# Reshaping a minibinder against a DUF5063 protein

Let's begin with the starting design, a helical minibinder of 82 residues, and how it sits on its target, a DUF5063 domain-containing protein from Gammaproteobacteria. Every structure and every shift in binding we discuss is computed rather than measured.

Target: MDNDYTKLVGVVGAFCRTVDHMEDYQRLPWLQTIGAQLEEIDAEMSRLRLELACQFFILPDLDFRFAMFCRLKDFLGDWDGYPLPGDDAADPDDHSGSLADDLTDIYFELDRGLVLYRDDPADPLPAVQLWHTGYVLHWREHLHDARCHLKALLPRFA

Starting binder: MDKEDYTEKEKQIIISVAFYKLFRMVFKVRRNAYDDPSYGKKDKEKVKEKKKEIFEGLYKLISIEENEEKKKLFEEILEALK

Predicted structure:
Amino acid sequence: MDNDYTKLVGVVGAFCRTVDHMEDYQRLPWLQTIGAQLEEIDAEMSRLRLELACQFFILPDLDFRFAMFCRLKDFLGDWDGYPLPGDDAADPDDHSGSLADDLTDIYFELDRGLVLYRDDPADPLPAVQLWHTGYVLHWREHLHDARCHLKALLPRFA
Amino acid sequence: MDKEDYTEKEKQIIISVAFYKLFRMVFKVRRNAYDDPSYGKKDKEKVKEKKKEIFEGLYKLISIEENEEKKKLFEEILEALK
Repeated sequence: MDNDYTKLVGVVGAFCRTVDHMEDYQRLPWLQTIGAQLEEIDAEMSRLRLELACQFFILPDLDFRFAMFCRLKDFLGDWDGYPLPGDDAADPDDHSGSLADDLTDIYFELDRGLVLYRDDPADPLPAVQLWHTGYVLHWREHLHDARCHLKALLPRFA
Repeated sequence: MDKEDYTEKEKQIIISVAFYKLFRMVFKVRRNAYDDPSYGKKDKEKVKEKKKEIFEGLYKLISIEENEEKKKLFEEILEALK
């Protein structure tokens, strides 16, 4: 099997840096960059042919995640919220989407893998397998919801 | 899948998914309170009840874990997510 993950690691790193430095951007160019990065991440993740890792949940820092959510929400303003289509949400309390929520969840899952990658850059497979497992089990839905929102939003500014 | 026998890998995946759901429930309470100052006590109680059901299932799965270090770690994560 081909183990060249350079493109994937590169775009994951770029996405996390784009999120980390959001205040250095104007909002529209930032969203255009994020949209392109999410598209590439989705393409790379969907091409992976890996078995799911036996990964158990690592407790995230709720305060740190919430601080990132608040930064993103404040930055995005009126562009954050979107309606979820149909009634396919299983949770009656979750009838609306938030781009800040989607990006926060994706950011921290990708960053966990970057920590693994930086510990041993010669062997990217543990990081890639972590991302693949999380994509399939956890954050793929967030990614697709975010991409749908951006596809609806961005043409209004072209 | 008619049988209740899961491999160790399958058990770890189920545990991971359940912990992720617990985390999302806890985070969503904070998110909803931030987005809507009128987010009420009744809404928080509904989430708390759903968490309790997942908690009880996870406790049962963890109680049969033979690796004591892993069992202790899972119990610490459960406590932190209360």

The binder's first helix does most of the touching. At one end, its I13 and V17 rest against target L137. Further along, binder F23, F27 and Y34 cover a hydrophobic patch formed by target L62, F66 and F69, while R24, K28, R30 and R31 pair with target aspartates. The second helix reaches an acidic target loop, and the third leans on the stretch around target F56.

Each step is compared with the reference, the best design up to that point.

## 1. F23R

F23R versus the reference: stronger predicted binding. The binder's phenylalanine lies against target F57, P60, L62 and R65. Arginine keeps only R65 of these, adds I58, and forms salt bridges with target D105 and E109. Those charge pairs seem to outweigh both the lost packing and the nearby positive charge of R65. We carry F23R forward as the new reference.

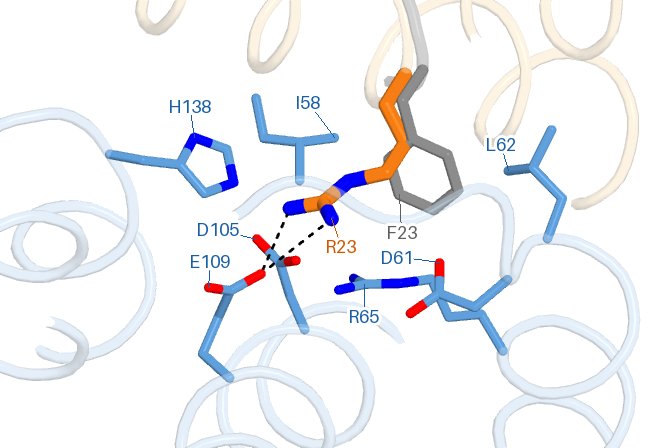
F23R near target R65, D105 and E109, with the old side chain gray, the new one orange and target residues blue. Throughout, dashed lines are the polar contacts of just the one model drawn; the description keeps to bonds found in a majority of the models.

## 2. K9E+I15A+R24D

Predicted engagement of the target by K9E+I15A+R24D wanes sharply. Reversing the charge at binder position 9 removes a salt bridge to target E51 and a hydrogen bond to the L52 backbone. A15 loses a faint touch on target F56. D24 gives up the bridge to target D101 and sits near the like-charged D105, though it hydrogen-bonds to H142. We cannot divide the blame among the three.

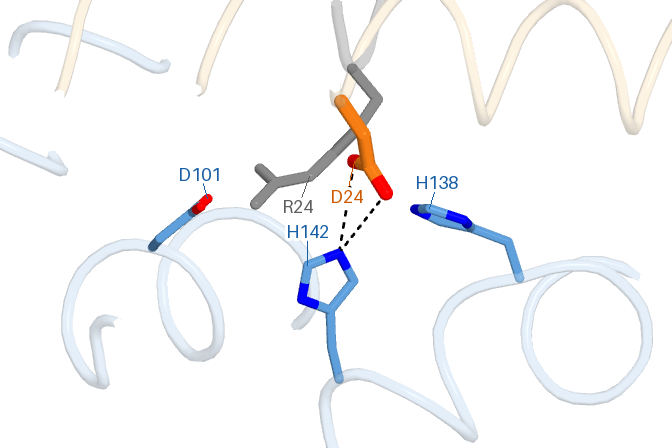
R24D beside target D101, H138 and H142.

## 3. I15W

Following I15W, the modelled complex is far less stable. The binder's isoleucine only grazes target F56, and tryptophan finds no lasting partner at all. The contacts do not explain so large a drop.

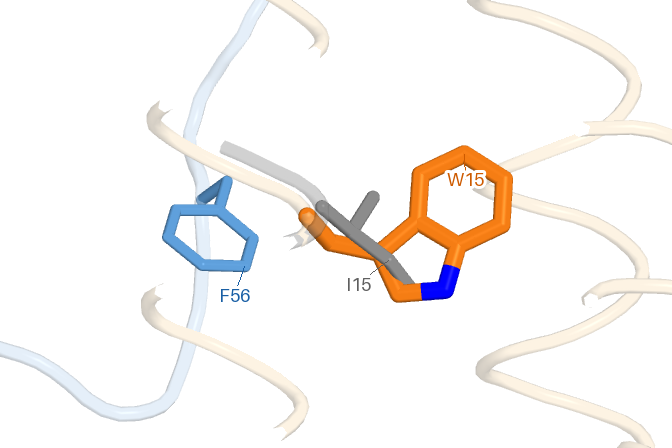
I15W beside target F56.

## 4. F27L+F74L+I77V

Benchmarked against the reference, F27L+F74L+I77V ranks much lower for predicted binding. Binder F27 spans target L62, R65, F66, F69 and D101, whereas leucine reaches only the first two. On the third helix, L74 and V77 both let go of target F56, with V77 shifting to I58. Shrinking three side chains together probably leaves too much hydrophobic surface uncovered.

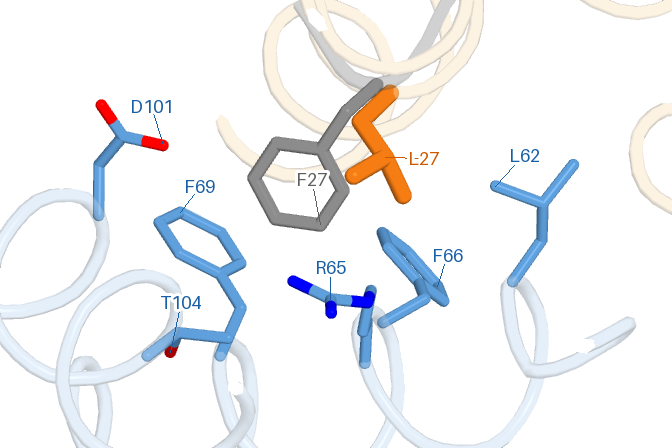
F27L among target L62, R65, F66 and F69.

## 5. I15L+S16K+K28E

Once I15L+S16K+K28E is introduced, the predicted interaction weakens greatly. Yet binder L15 now settles against target F56, and K16 reaches F56, T133, L137 and the Q55 backbone. E28 loses a marginal contact with target D94, and elsewhere binder F27 and Y34 slip off target L62 and F69, respectively. That slippage, or an added negative charge near the acidic loop, may outweigh the new contacts.

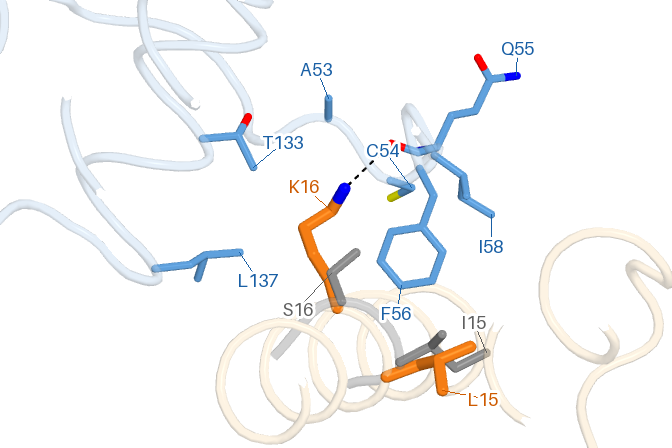
S16K and I15L near target Q55, F56, T133 and L137.

## 6. R24L+R30Q+D35S

R24L+R30Q+D35S versus the reference: far weaker predicted binding. The three original binder residues form salt bridges with target D101, D63 and K73, respectively, and all three replacements are neutral. Losing those pairs together is a plausible cause, but the variant cannot be placed reliably on the target, so its new contacts are unknown.

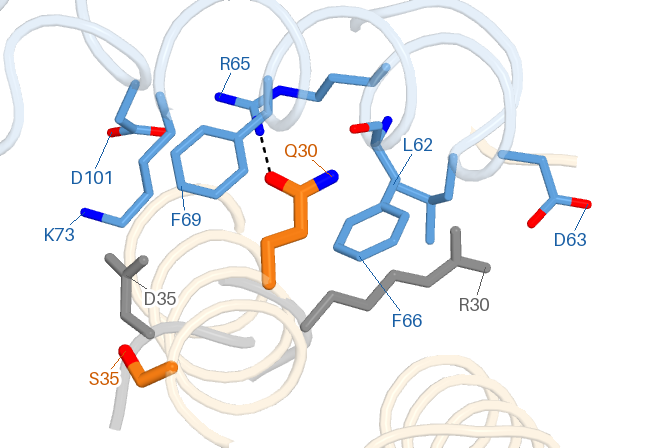
R30Q and D35S near target D63, F66 and K73.

## 7. Y20L+R23M+R24D

With Y20L+R23M+R24D, computed engagement of the target falls steeply. In the reference, binder Y20 lies against target I58, L137 and H138, while R23 and R24 pair with D105, E109 and D101. The changes remove an aromatic ring and both positive charges facing that acidic cluster, which may be too much at once. Again, the binding arrangement is too uncertain to read.

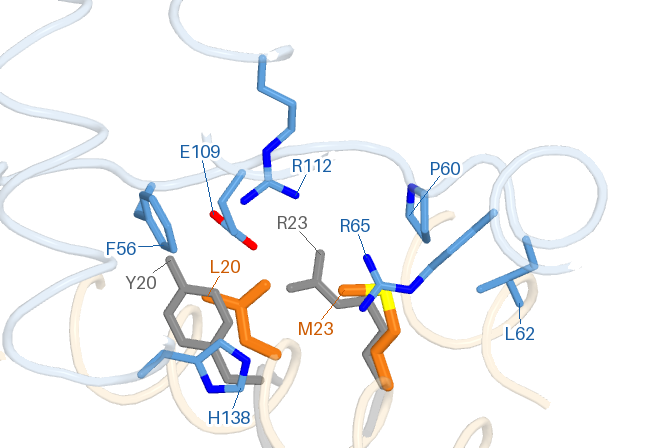
R23M and Y20L near target R65, E109 and H138.

## 8. I15Q+F19Y+A80E

After I15Q+F19Y+A80E, the complex is predicted to be much less stable. Binder Q15 still just brushes target F56, and Y19 keeps I58 but loses F56. E80 actually gains contacts, lying against target P60 and L62 and hydrogen-bonding to the backbone of D61 and L62. Added polarity beside hydrophobic residues could be costly, but no single cause stands out.

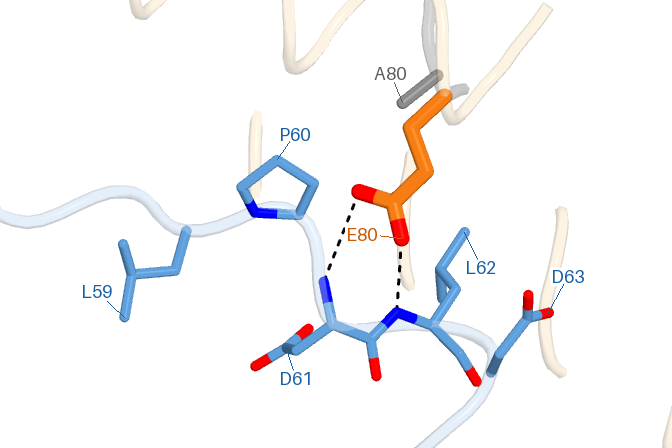
A80E beside target P60, D61 and L62.

## 9. R24D+Y39R+K42R

Set against the reference, R24D+Y39R+K42R ranks far higher for predicted binding. Binder positions 39 and 42, on the second helix, have no stable target contact beforehand. As arginines, both form salt bridges with target D91, and binder K46 joins them. D24 again trades the D101 bridge for a hydrogen bond to target H142, close to D105.

Notice that R24D also appears in steps 2 and 7, so sharing a losing variant does not rule a change out. Gripping the acidic loop is a likely source of the gain, although none of the three is tested alone. All are carried forward into the new reference.

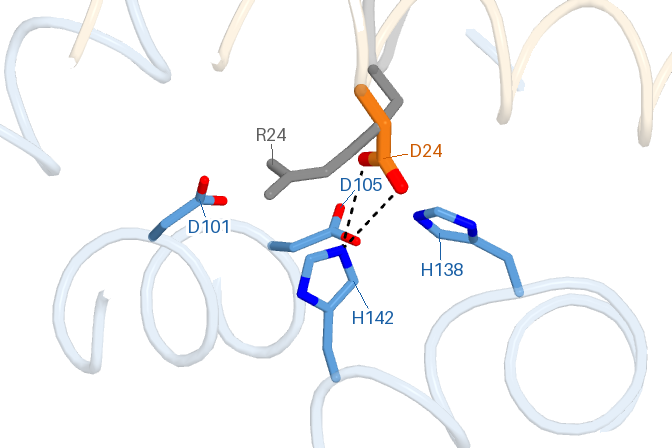
R24D near target D101, D105 and H142.

## 10. F19Y+R31W+D43L

When F19Y+R31W+D43L goes in, the modelled interaction weakens. Binder Y19 again loses target F56. W31 keeps the arginine's packing against target F69, S98 and D101, but a hydrogen bond to D101 replaces both the salt bridge and the bond to the S96 backbone. L43 removes a negative charge near target D91 and makes no contact itself. This variant alone cannot tell us which change matters.

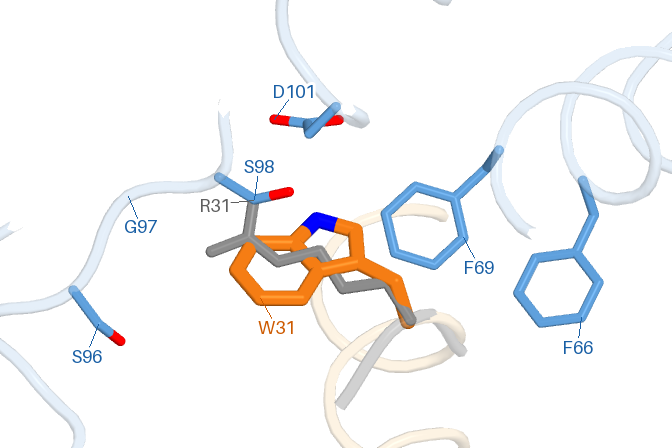
R31W among target F69, S96, S98 and D101.

## 11. R31W

R31W alone versus the reference: weaker in the prediction. The binder's tryptophan fits against target F69, G97, S98 and D101, yet lacks the salt bridge to D101 and the hydrogen bond to S96. Bulk apparently cannot replace arginine's polar contacts, and this change could account for the loss in step 10.

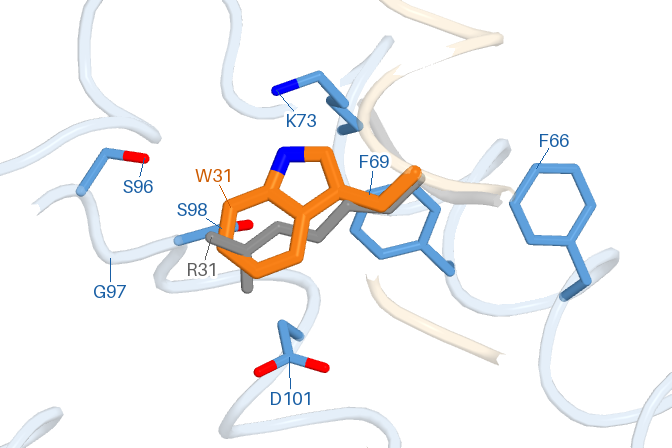
R31W near target F69, S96, G97 and D101.

## 12. D43L

Predicted engagement by the D43L variant persists essentially unchanged. Removing the binder's aspartate from beside target D91 might relieve repulsion, but leucine touches nothing, and binder R42 simply switches from target D91 to D93. That repulsion seems to cost little, and the reference keeps D43.

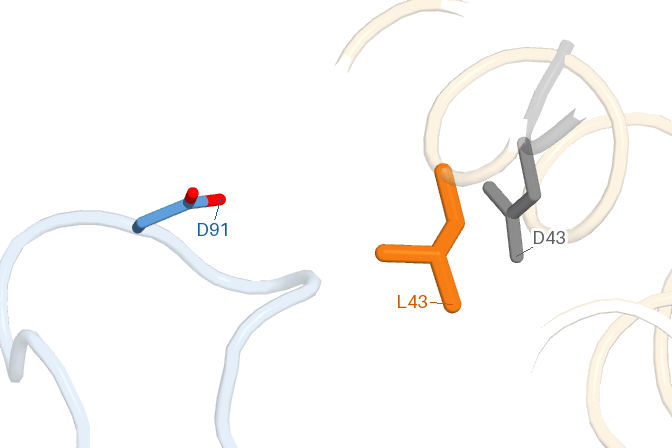
D43L beside target D91.

## 13. R31E+R42L+K46V

Following R31E+R42L+K46V, the computed complex is less stable. Binder E31 still touches target F69 and D101, but now faces D101 with a like charge and loses the S96 hydrogen bond. L42 and V46 each surrender a salt bridge to target D91. The result fits an acidic surface that favors positive partners, without isolating any one position.

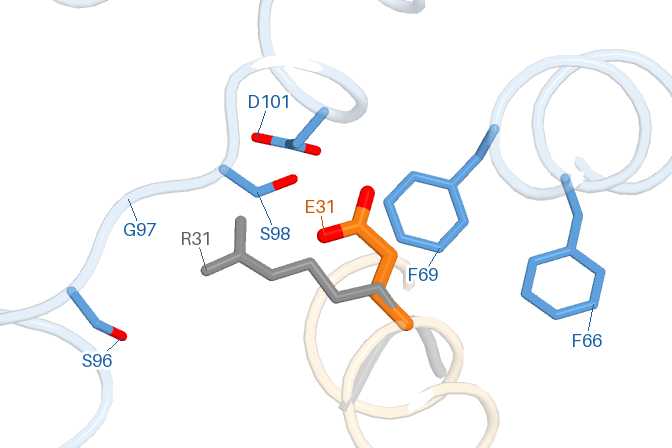
R31E near target F69, S96 and D101.

## 14. K9H

Benchmarked against the reference, K9H ranks about equally for predicted binding. The binder's histidine loses the salt bridge to target E51, but keeps the L52 backbone hydrogen bond and the packing against L52 and C54, and adds A53. The bridge looks dispensable when those other contacts survive. The reference keeps K9.

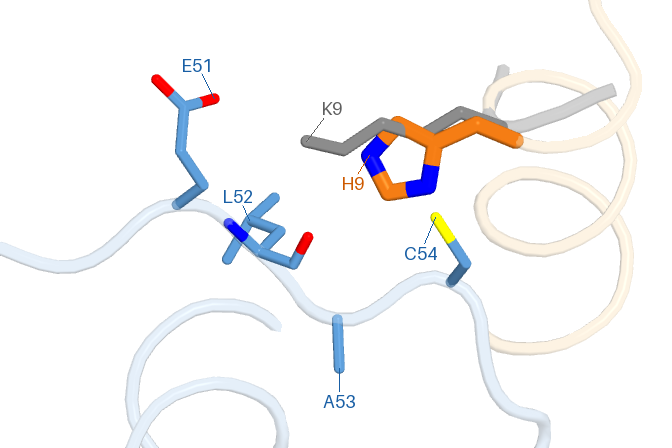
K9H beside target E51, L52, A53 and C54.

## 15. R42M

Once R42M is introduced, the predicted interaction stays much the same. The binder's methionine gives up the salt bridge to target D91 and gains nothing in its place. Binder R39 and K46 still pair with D91, so a third partner is probably redundant. We stay with R42.

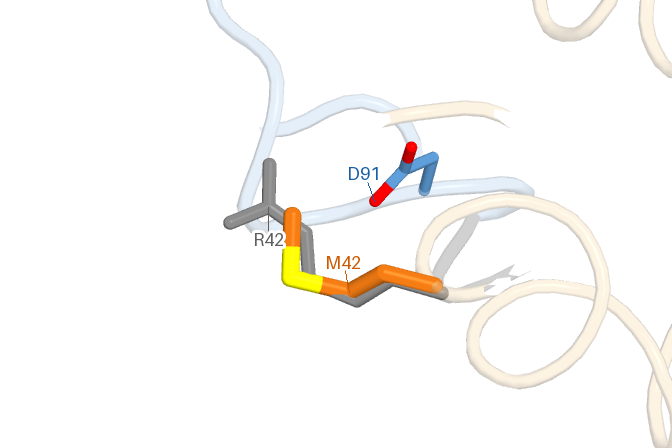
R42M beside target D91.

## 16. F27G

F27G versus the reference: weaker modelled binding. Glycine erases this binder position's contacts with target L62, R65, F66, F69 and D101, and nearby binder R31 loses its hold on target S96 and S98. The ring appears to fill the patch and help seat its neighbor, though glycine may also loosen the helix.

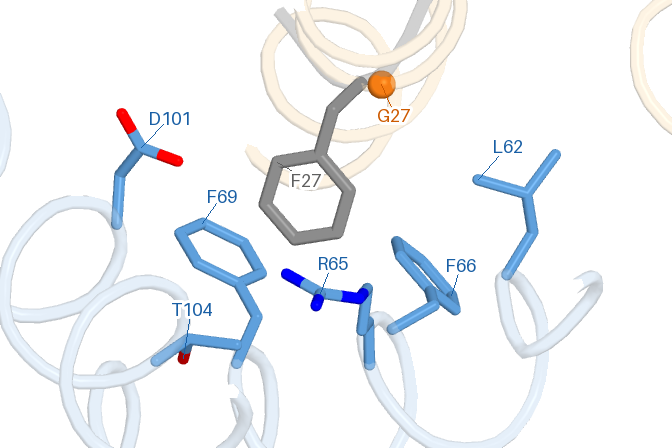
F27G facing target L62, R65, F66, F69 and D101.

## 17. Y34L+L73A+I77V

Engagement by Y34L+L73A+I77V is expected to remain about level. Binder L34 retains target F66 and F69 while losing C70, K73 and the hydrogen bond to D74. A73 hardly reaches target F56, but V77 keeps F56, I58 and P60 and adds L59. These positions seem to tolerate trimming together, perhaps because much of the hydrophobic cover remains. The reference stands.

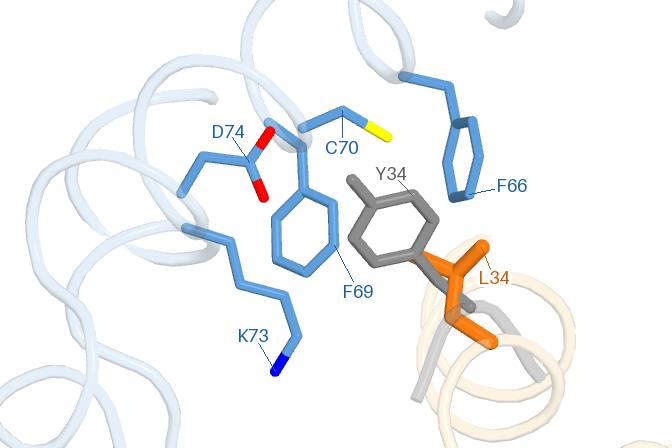
Y34L near target F66, F69, C70, K73 and D74.

## 18. R30H

Following R30H, the predicted complex is less stable. The binder's histidine preserves the packing against target F66 but loses the salt bridge to D63. No other contact changes, so arginine's reach and charge are probably what count here.

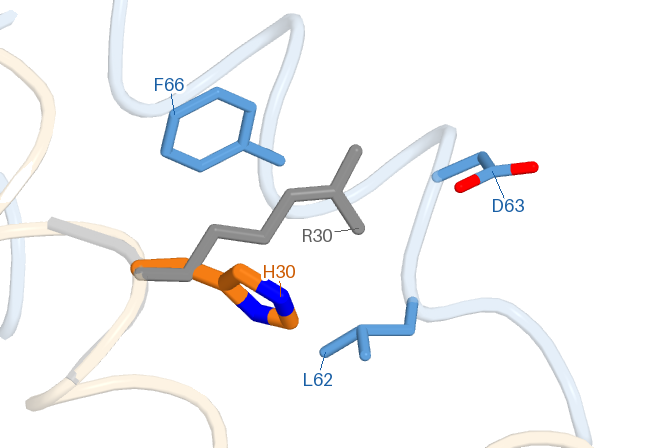
R30H near target L62, D63 and F66.

## What this target wants

The best design is the reference from step 9, carrying F23R+R24D+Y39R+K42R. It is predicted to bind far better than the start, with a confidently modelled interface.

Final binder: MDKEDYTEKEKQIIISVAFYKLRDMVFKVRRNAYDDPSRGKRDKEKVKEKKKEIFEGLYKLISIEENEEKKKLFEEILEALK

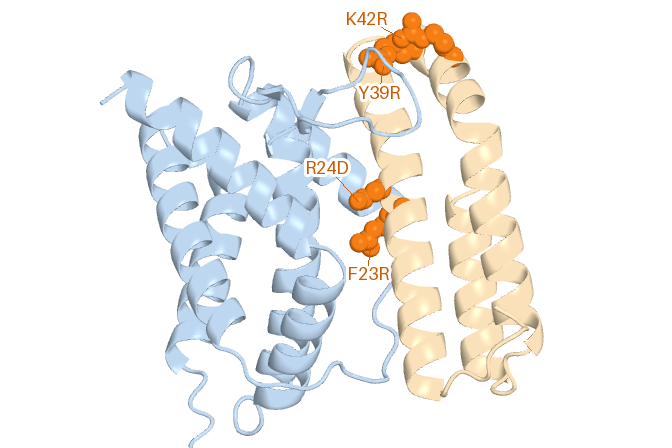
The whole final complex, with the target pale blue, the binder pale orange and side chains that differ from the start as orange spheres.

The predictions favor a first helix that combines hydrophobic cover with well-placed positive charge. Binder position 27 wants a large ring, here phenylalanine, over target L62, F66 and F69. Around it, arginine is favored at 23 for target D105 and E109, at 30 for D63, and at 31 for D101 and the S96 backbone.

On the second helix, the predictions lean toward positive side chains facing target D91, such as binder R39 and K46, though neither is tested alone. Positions 9, 42 and 43 each accept the single substitution tried, and 34, 73 and 77 tolerate smaller hydrophobic residues together.

They also favor leaving binder I15 alone: every variant that alters it fares much worse, although only tryptophan is isolated and the reason is unclear. Avoid stripping the side chain from 27, replacing the arginines at 30 and 31, or removing several salt bridges at once. And judge a new contact by what it displaces, because extra contacts alone do not assure better predicted binding.